Designing an antibody Fv against a bacterial addiction module antitoxin

The starting design is an antibody Fv that sits across two helices and a short strand of its target, a bacterial addiction module antitoxin.

Target: MAIYYSAAFKRQVKRLVQRYPKIRDDIQPTIHALESGKTPGNRIQGTGCVLYKVRIKNTSAARGKSGGYRIIYYLQTANDVLLVTIYSKSEQSDITTSELLSIIKEE

Starting design: VH: QVQLVQSGAEVKKPGASVKVSCKASGYINLHQDIHWVRQAPGQGLEWIGKIILKYGVTHFNQKFEDRATLTVDRSTSTVYMELSSLRSEDTAVYYCAKDENWNPLYWGQGTTVTVSS VL: DIQMTQSPSSLSASVGDRVTITCRTSGNDDDFLAWYQQKPGKAPKLLIYNANFLADAVPSRFSGSGSGTDYTLTISSLQPEDFATYYCQHQDFSTYTFGGGTKVEIK

Backbone model:
């Protein structure tokens, strides 16, 4: 399965790695599963796109602040995945459908 | 701690193929990738490609995509790089490297491949 | 394909000098840049990742800066062990490209 990374996803990784240095170790198994053709996480309803949200443990997070990461990906075809965005729940509320569709449109 | 041991030097004629091995001693983290990088004499570093150990999925520099093959034997913790249709400009030291944090960090000792008539 | 322009191709410097090496990439502003040091007969050594983070056990005299298309490696006070060739590396999680290298020689 071909994996594409949005500009938003890359910008968020650059930002998050400064605070959470183990982010790559935390998210890499999910990225590898996607590359192998697996579709982890839960479908996001009501968007008109095949979008999934994956919850990932944040092993860098301080004690008592454990929301984990969220990765949103778009299954564009049977063989193509766009990583739409990533965020930490300890830093922000869940991303809106409008924001997700805006990111996808810019790709 | 992690050691990558590569196969020995190779001498090949133009048009032949070469297969270089890279064996990890000790534990291999299947969620890390193995990269291949070469360096021609007196030249800079050139990335060839990488392989995801757990799934065998590969990514290549476009220059090598139709001549290079990367494979993994998980039972022996060994990665193989095969380069076909060799030319004199393929003469180089070939390195394998295990990534950490998406960058090649732990390198093998290098394998010299010489392509000459 | 990503184009990498590394400058200068070589330089001569004395111990104690401040050395600056530049790298220009045709890649996206959101991509990742690293710096490597290589001594003759040795494998490359990672110095800087994500433009400005020091790798483990790298002396603090090394620093990286820049964003977007223009990046700089600085050695604040050159030491005898710093005479080597330096490479920038661009990556977008999938594909990797090295710059042409900068050889730092004794004046």
């Amino acid at each position: 399965m071909a994996i594409y990374y949005s500009a938003a996803f890359k910008r968020q990784v650059k930002r998050l790695v400064q605070r959470y240095p183990k982010i790559r170790d935390d998210i890499q198994p999910t990225i590898h599963a996607l590359e192998s053709g697996k579709t982890p996480g839960n479908r996001i309803q009501g968007t008109g796109c095949v979008l999934y949200k994956v919850r990932i443990k944040n092993t860098s997070a301080a004690r008592g602040k454990s929301g984990g990461y969220r990765i949103i990906y778009y299954l564009q075809t049977a063989n193509d995945v766009l990583l739409v965005t990533i965020y930490s729940k300890s830093e922000q509320s869940d991303i809106t459908t409008s924001e997700l569709l805006s990111i996808i449109k810019e790709e | 701690q992690v050691q990558l041991v590569q196969s020995g030097a190779e001498v090949k004629k133009p048009g032949a193929s070469v297969k270089v091995s890279c064996k990890a001693s000790g534990y291999i983290n299947l969620h890390q990738d193995i990269h291949w990088v070469r360096q021609a004499p007196g030249q800079g570093l050139e990335w060839i490609g990488k392989i995801i150990l757990k799934y065998g999925v590969t990514h290549f520099n476009q220059k090598f995509e139709d001549r290079a093959t990367l494979t993994v034997d998980r039972s022996t913790s060994t990665v193989y790089m095969e380069l076909s249709s060799l030319r004199s400009e393929d003469t180089a030291v070939y390195y394998c490297a295990k990534d950490e944090n998406w960058n090649p960090l732990y390198w093998g000792q290098g394998t010299t491949v010489t392509v000459s008539s | 394909d990503i184009q990498m322009t590394q400058s200068p191709s070589s330089l001569s410097a004395s111990v104690g000098d401040r050395v600056t090496i530049t790298c220009r990439t045709s890649g996206n502003d959101d991509d990742f840049l690293a710096w490597y040091q290589q001594k003759p007969g040795k494998a490359p050594k990672l110095l800087i990742y994500n433009a400005n983070f020091l790798a483990d056990a790298v002396p603090s005299r090394f620093s990286g800066s820049g964003s977007g298309t223009d990046y700089t490696l600085t050695i604040s006070s050159l030491q005898p062990e710093d005479f080597a060739t330096y490479y920038c590396q661009h990556q977008d999680f999938s594909t990797y490209t090295f710059g042409g290298g900068t050889k730092v020689e004794i004046k």

Numbering is sequential along each chain. Antibody residues carry VH or VL, and all others belong to the target. VH loops cover the helical stretch from R24 to S36, while VL loops meet the helix bearing K10, V13, K14 and Q18 and reach Y5 on the strand. Every structure and binding verdict here is computed, not measured. Each mutant is made from the current lead, initially the starting design, and compared with it.

1. Would VH Y55T be considered an affinity-maturing change? No, predicted affinity stays flat. The CDR-H2 tyrosine lies against H32, A33 and S36, whereas threonine reaches only H32. The ring's extra coverage appears to add little.

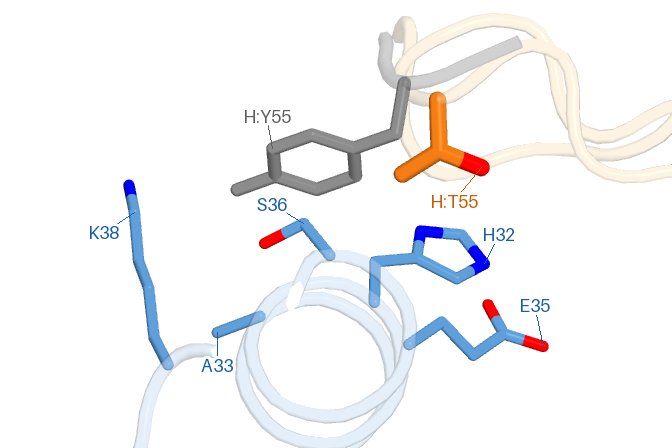
VH Y55T near H32, A33 and S36, with the old side chain gray, the new one orange and target residues blue. Only one of the repeated predictions is pictured each time, with dashes for its possible hydrogen bonds; only those that persist from model to model count as bonds in the text.

2. True or false: VL F32Y would outperform the current lead in binding. False, the two are predicted to tie. In CDR-L1, phenylalanine touches V13 and K14, while tyrosine keeps V13 and trades K14 for R24. The added hydroxyl brings no evident benefit.

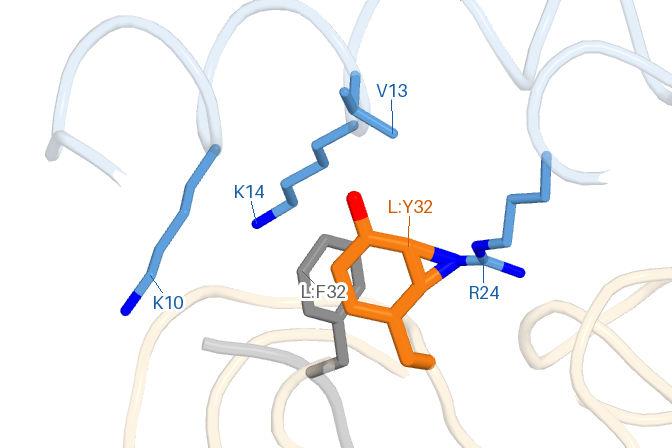
VL F32Y with K10, V13, K14 and R24.

3. VH I52Y + VH N101D + VL S94V: keep or toss? Toss; predicted binding is far worse. Originally VH I52 rests against H32 and E35, VH N101 makes a backbone hydrogen bond to R24, and VL S94 grazes Y5. The mutant cannot be placed reliably on the target, so there are no new contacts to explain the loss or single out a mutation.

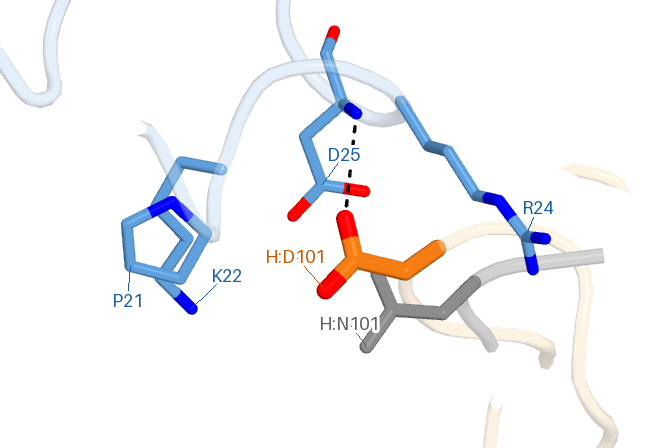
VH N101D with P21, K22, R24 and D25.

4. Does VH Y55S lose affinity for the target? No, modelled affinity is preserved. Serine gives up the ring's contacts with H32, A33 and S36 and only brushes E35. As with threonine, this suggests that the position needs no large side chain.

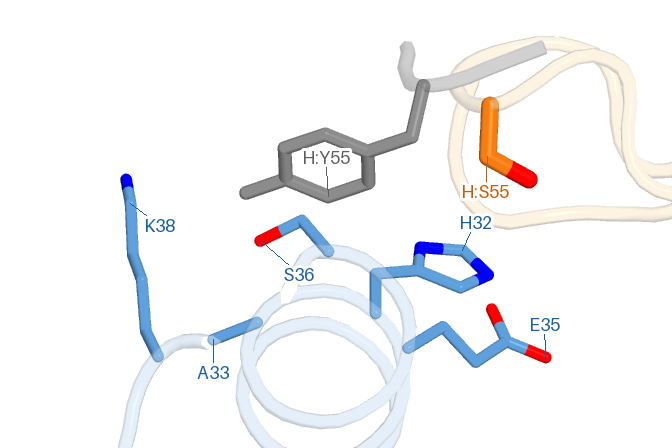
VH Y55S with H32, A33, E35 and S36.

5. Does VL F53S show enhanced affinity over the current lead? No, it is predicted to be comparable. The CDR-L2 phenylalanine leans on Q18, and serine makes no lasting contact. A ring against a polar glutamine probably contributes little in this design.

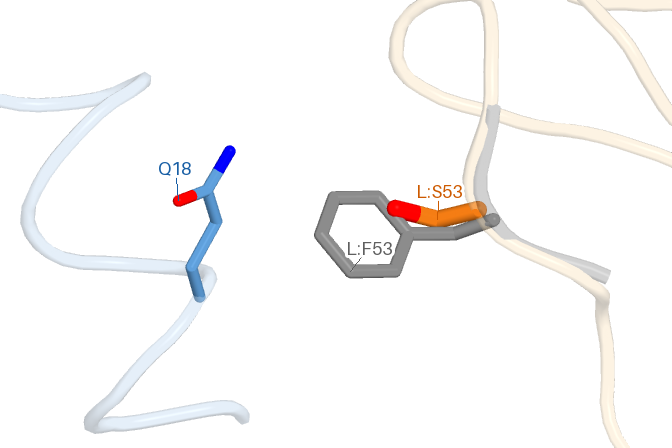
VL F53S beside Q18.

6. Does VL N50Y + VL D92K + VL F93R bring about stronger binding? Yes, stronger binding is predicted, and this mutant becomes the current lead. In CDR-L2, VL N50 only skims K14 and V17, but tyrosine covers both, along with V13 and R24. In CDR-L3, VL K92 loses the aspartate's faint touch on Y5, and VL R93 lies against Y4 where phenylalanine met Y5, F9 and V13. VH W102 gains a hydrogen bond to the R24 backbone, while VL D31 loses its salt bridge to K10. Tyrosine plausibly suits a patch of valines and long basic side chains, but the credit belongs to the mutations as a set.

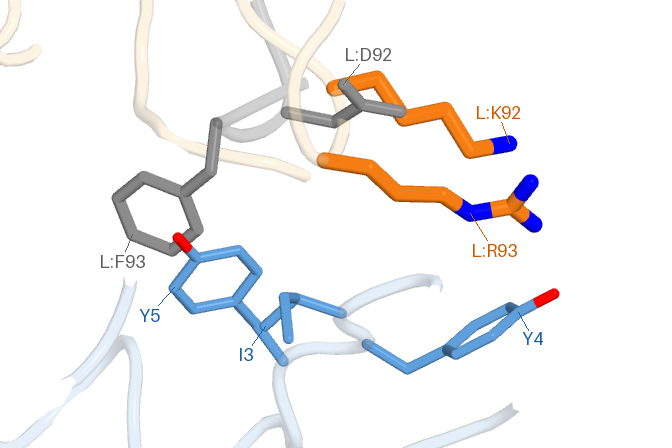
VL F93R and VL D92K near I3, Y4 and Y5, with the old binder laid onto the new pose.

7. Would VH D33S + VH W102F + VL R93F mature affinity? No, predicted affinity erodes sharply. VH S33 keeps the aspartate's hydrogen bond to H32, and VL F93 stays against Y4 while adding I3. In CDR-H3, VH F102 touches I27, Q28 and I31 but loses the tryptophan's hydrogen bonds to Q28 and the R24 backbone. Phenylalanine has no ring NH to donate, which may matter, though that mutation is not isolated.

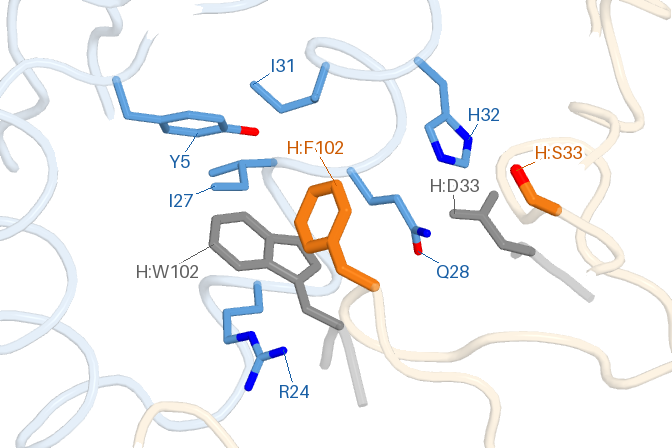
VH W102F and VH D33S with R24, I27, Q28, I31 and H32.

8. True or false: VH H31Q + VH V57R + VH D99L would outperform the current lead. False, it is predicted to fall far short. VH Q31 retains the histidine's contacts with Q28, P29 and H32, and VH R57 meets S36 as valine did. VH L99 cannot make the aspartate's hydrogen bond to Q28, and VH N101 loses one to the D25 backbone. A disturbed polar network around CDR-H3 is a possible cause, but no single mutation can be blamed.

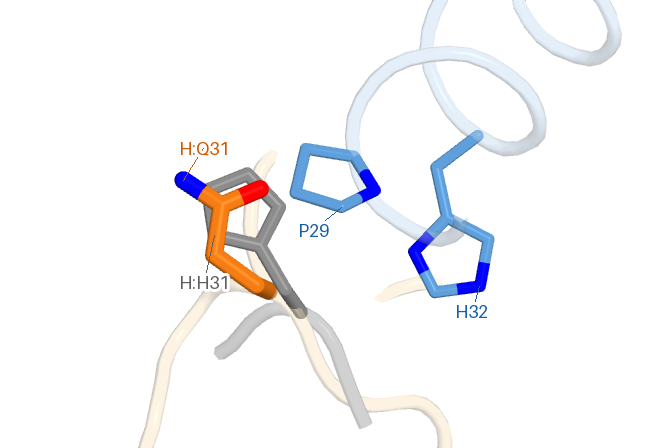
VH H31Q with P29 and H32.

9. VH I52A: keep or toss? Keep; predicted binding improves, making this the current lead. The CDR-H2 isoleucine touches H32 and E35, and alanine only H32. Yet VH Q32 gains a hydrogen bond to D25, VH D33 gains one to Q28, and VH V57 reaches E35. The smaller side chain may let the surrounding loops settle against the helix.

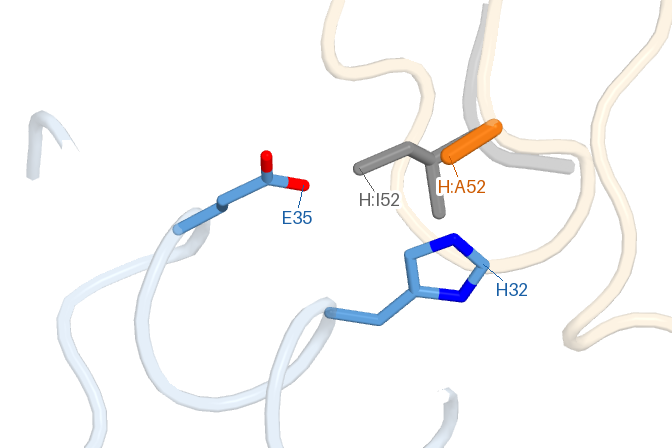
VH I52A with H32 and E35.

10. Does VL F32E lose affinity for the target? No, computed affinity is preserved. Phenylalanine, now lying against K10, gives way to a glutamate that forms a salt bridge with R24. VL Y50 loses V13 and VL F53 loses K14, so gains and losses may cancel.

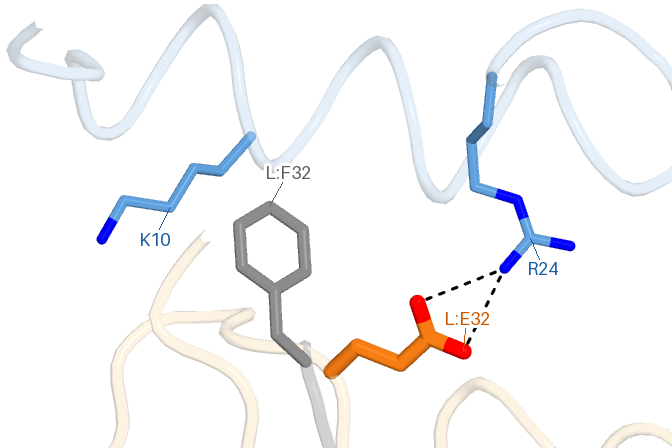
VL F32E with K10 and R24.

11. Does VH E100K show enhanced affinity? No, predicted affinity is comparable. Reversing a charge near the acidic D25 might seem useful, but glutamate and lysine both merely graze it. This CDR-H3 side chain is probably too loosely engaged for its charge to count.

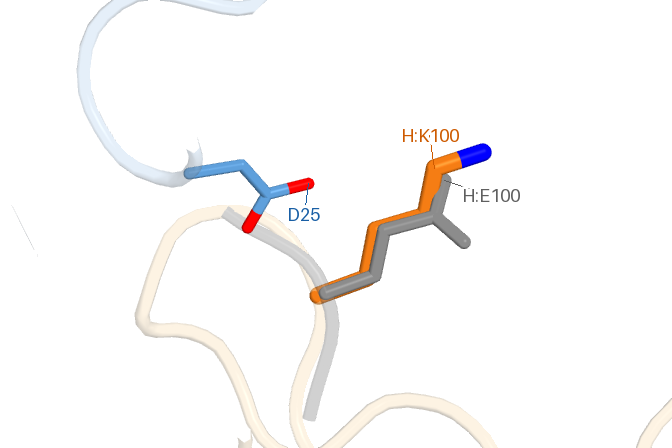
VH E100K beside D25.

12. Does VH K50E + VH N103L + VL R93F strengthen binding? No, modelled binding weakens greatly. VH E50 loses the lysine's slight touch on Q28, and VH L103 gives up the asparagine's hydrogen bond to R24. VL F93 meets Y5, F9 and K10 where arginine met Y4 and Y5. Leucine has no polar group to offer R24, but any of these mutations could contribute.

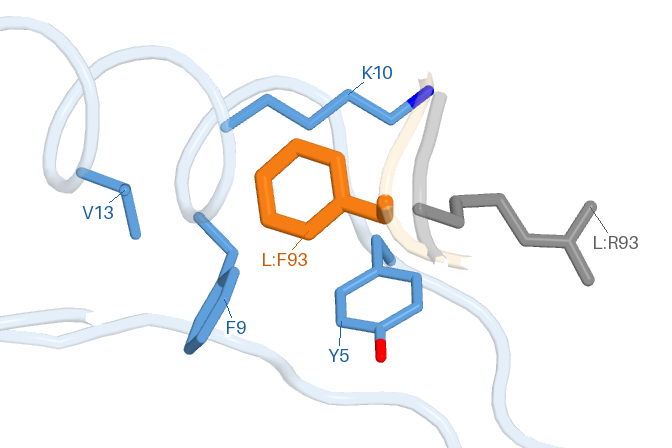
VL R93F with Y5, F9, K10 and V13, the old binder laid onto the new pose.

13. Would VH D33G count as an affinity-maturing change? No, predicted affinity stays flat. The CDR-H1 aspartate hydrogen-bonds to Q28 and H32, which glycine scarcely reaches. However, VH K50 now bonds to H32 and VH D99 to Q28, so neighbours appear to take over.

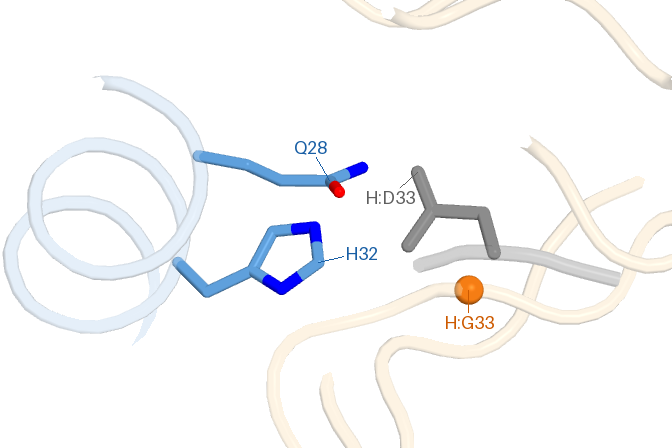
VH D33G with Q28 and H32.

14. True or false: VH N101Y would outperform the current lead. False, it is predicted to bind far more weakly. The CDR-H3 asparagine nestles against R24 and D25, with hydrogen bonds involving its own backbone and that of D25. Tyrosine keeps only a contact with R24, and the bonds from VH Q32, VH D33 and VH H59 to D25, Q28 and E35 also go. Asparagine's particular shape and neutral amide seem to seat the loop.

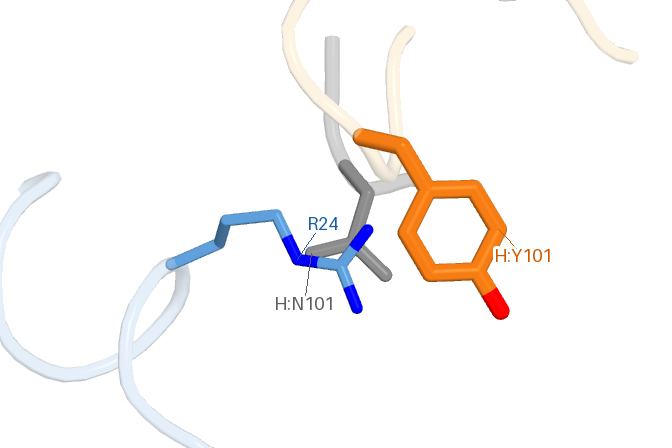
VH N101Y beside R24, with the old binder laid onto the new pose.

15. VH N101I + VL F53H + VL R93T: keep or toss? Toss; computed binding is much worse. VH I101 touches R24, I27, Q28 and I31 but makes none of the asparagine's hydrogen bonds. VL H53 loosens the phenylalanine's hold on K14, V17 and Q18, and VL T93 keeps Y4 but loses Y5. The result fits a need for VH N101, although the VL mutations may share the blame.

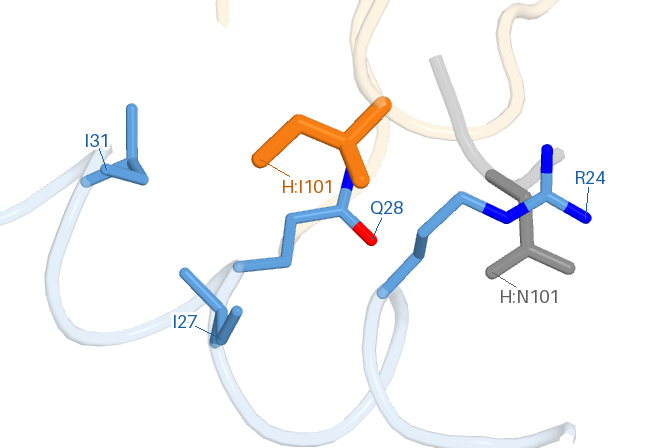
VH N101I with R24, I27, Q28 and I31, the old binder laid onto the new pose.

16. Does VH D33N + VH V57L + VL R93K lose affinity? Yes, a loss is predicted. VH N33 drops the hydrogen bonds to Q28 and H32, while VH L57 meets E35 and S36 as valine does. VL K93 hydrogen-bonds to Y4 but leaves Y5. Since VH D33G sheds the same bonds harmlessly, their loss alone is an unconvincing explanation, and the cause remains open.

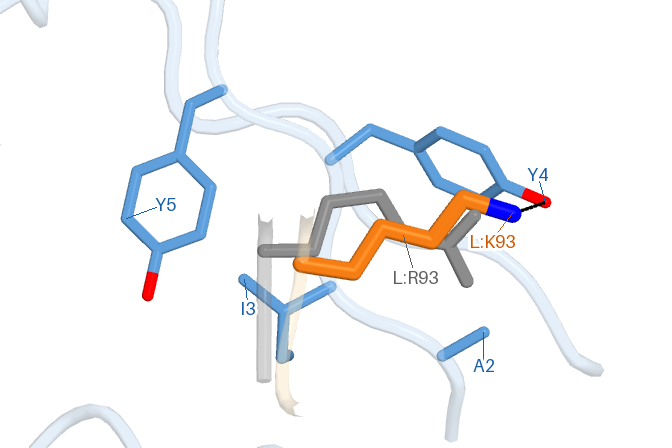
VL R93K with A2, I3, Y4 and Y5.

17. Does VH V57I show enhanced affinity? No, it is modelled as comparable. Isoleucine keeps this CDR-H2 position's contacts with E35 and S36 and adds H32, but VH Y55 loses S36 and K38. The extra carbon seems only to redistribute contact between neighbours.

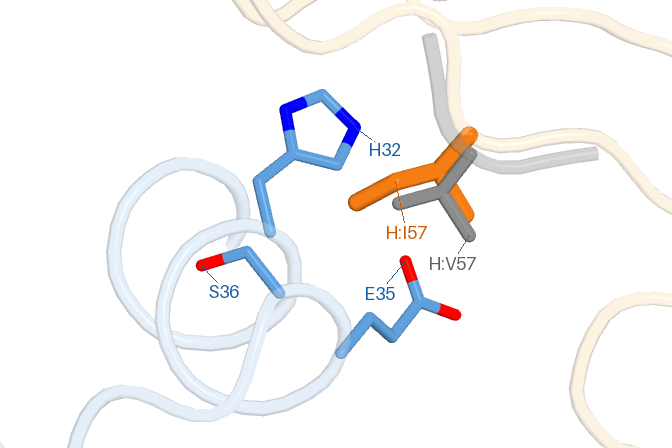
VH V57I with H32, E35 and S36.

18. Does VH N103S bring about stronger binding? No, predicted binding weakens. The CDR-H3 asparagine hydrogen-bonds to R24, which serine hardly reaches, and both VH Q32 and VH N101 lose interactions with D25. Serine is polar but probably too short, so the position seems to need reach as well as polarity.

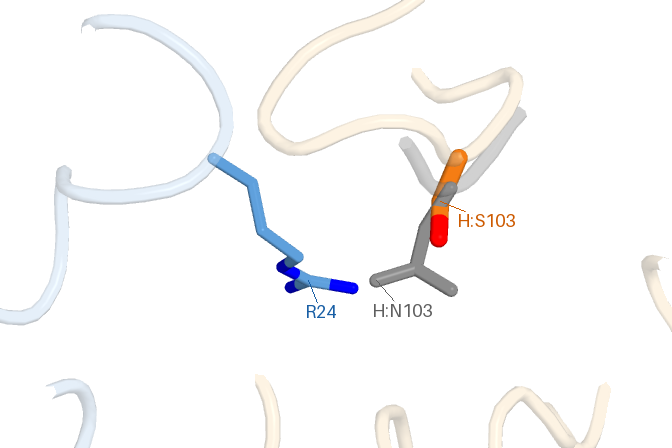
VH N103S beside R24.

The best design overall is mutant 9, carrying VH I52A + VL N50Y + VL D92K + VL F93R. Its modelled interface is confident, and it is predicted to bind far better than the starting design.

Final design: VH: QVQLVQSGAEVKKPGASVKVSCKASGYINLHQDIHWVRQAPGQGLEWIGKIALKYGVTHFNQKFEDRATLTVDRSTSTVYMELSSLRSEDTAVYYCAKDENWNPLYWGQGTTVTVSS VL: DIQMTQSPSSLSASVGDRVTITCRTSGNDDDFLAWYQQKPGKAPKLLIYYANFLADAVPSRFSGSGSGTDYTLTISSLQPEDFATYYCQHQKRSTYTFGGGTKVEIK

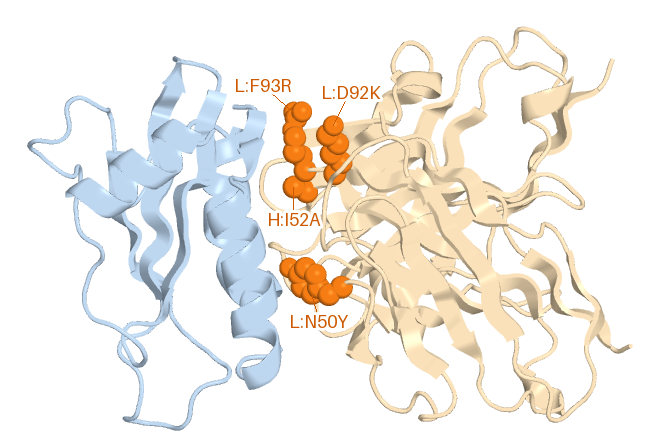
The final complex, with the target pale blue, the binder pale orange and side chains that differ from the start as orange spheres.

The predictions favor a binder that grips R24, D25 and Q28 through CDR-H3 hydrogen bonds. The clearest needs are asparagine at VH 101 and VH 103, since single replacements at each cost predicted affinity. Tryptophan at VH 102 covers I27 and bonds to R24 and Q28, though it is never changed alone. Opposite H32, the small alanine at VH 52 is preferred to isoleucine.

On the VL side, the predictions favor tyrosine at VL 50 across V13, K14, V17 and R24, and arginine at VL 93 against Y4 and Y5. Both are supported only as part of a set with VL K92, and every mutant replacing that arginine also carries other mutations.

VH 33, 55, 57 and 100 and VL 32 and 53 each tolerate at least one substitution, but an added contact or salt bridge there brings no predicted gain. The changes to avoid are bulk at VH 52 and the exchange of CDR-H3's hydrogen-bonding side chains for hydrophobic, aromatic or shorter ones.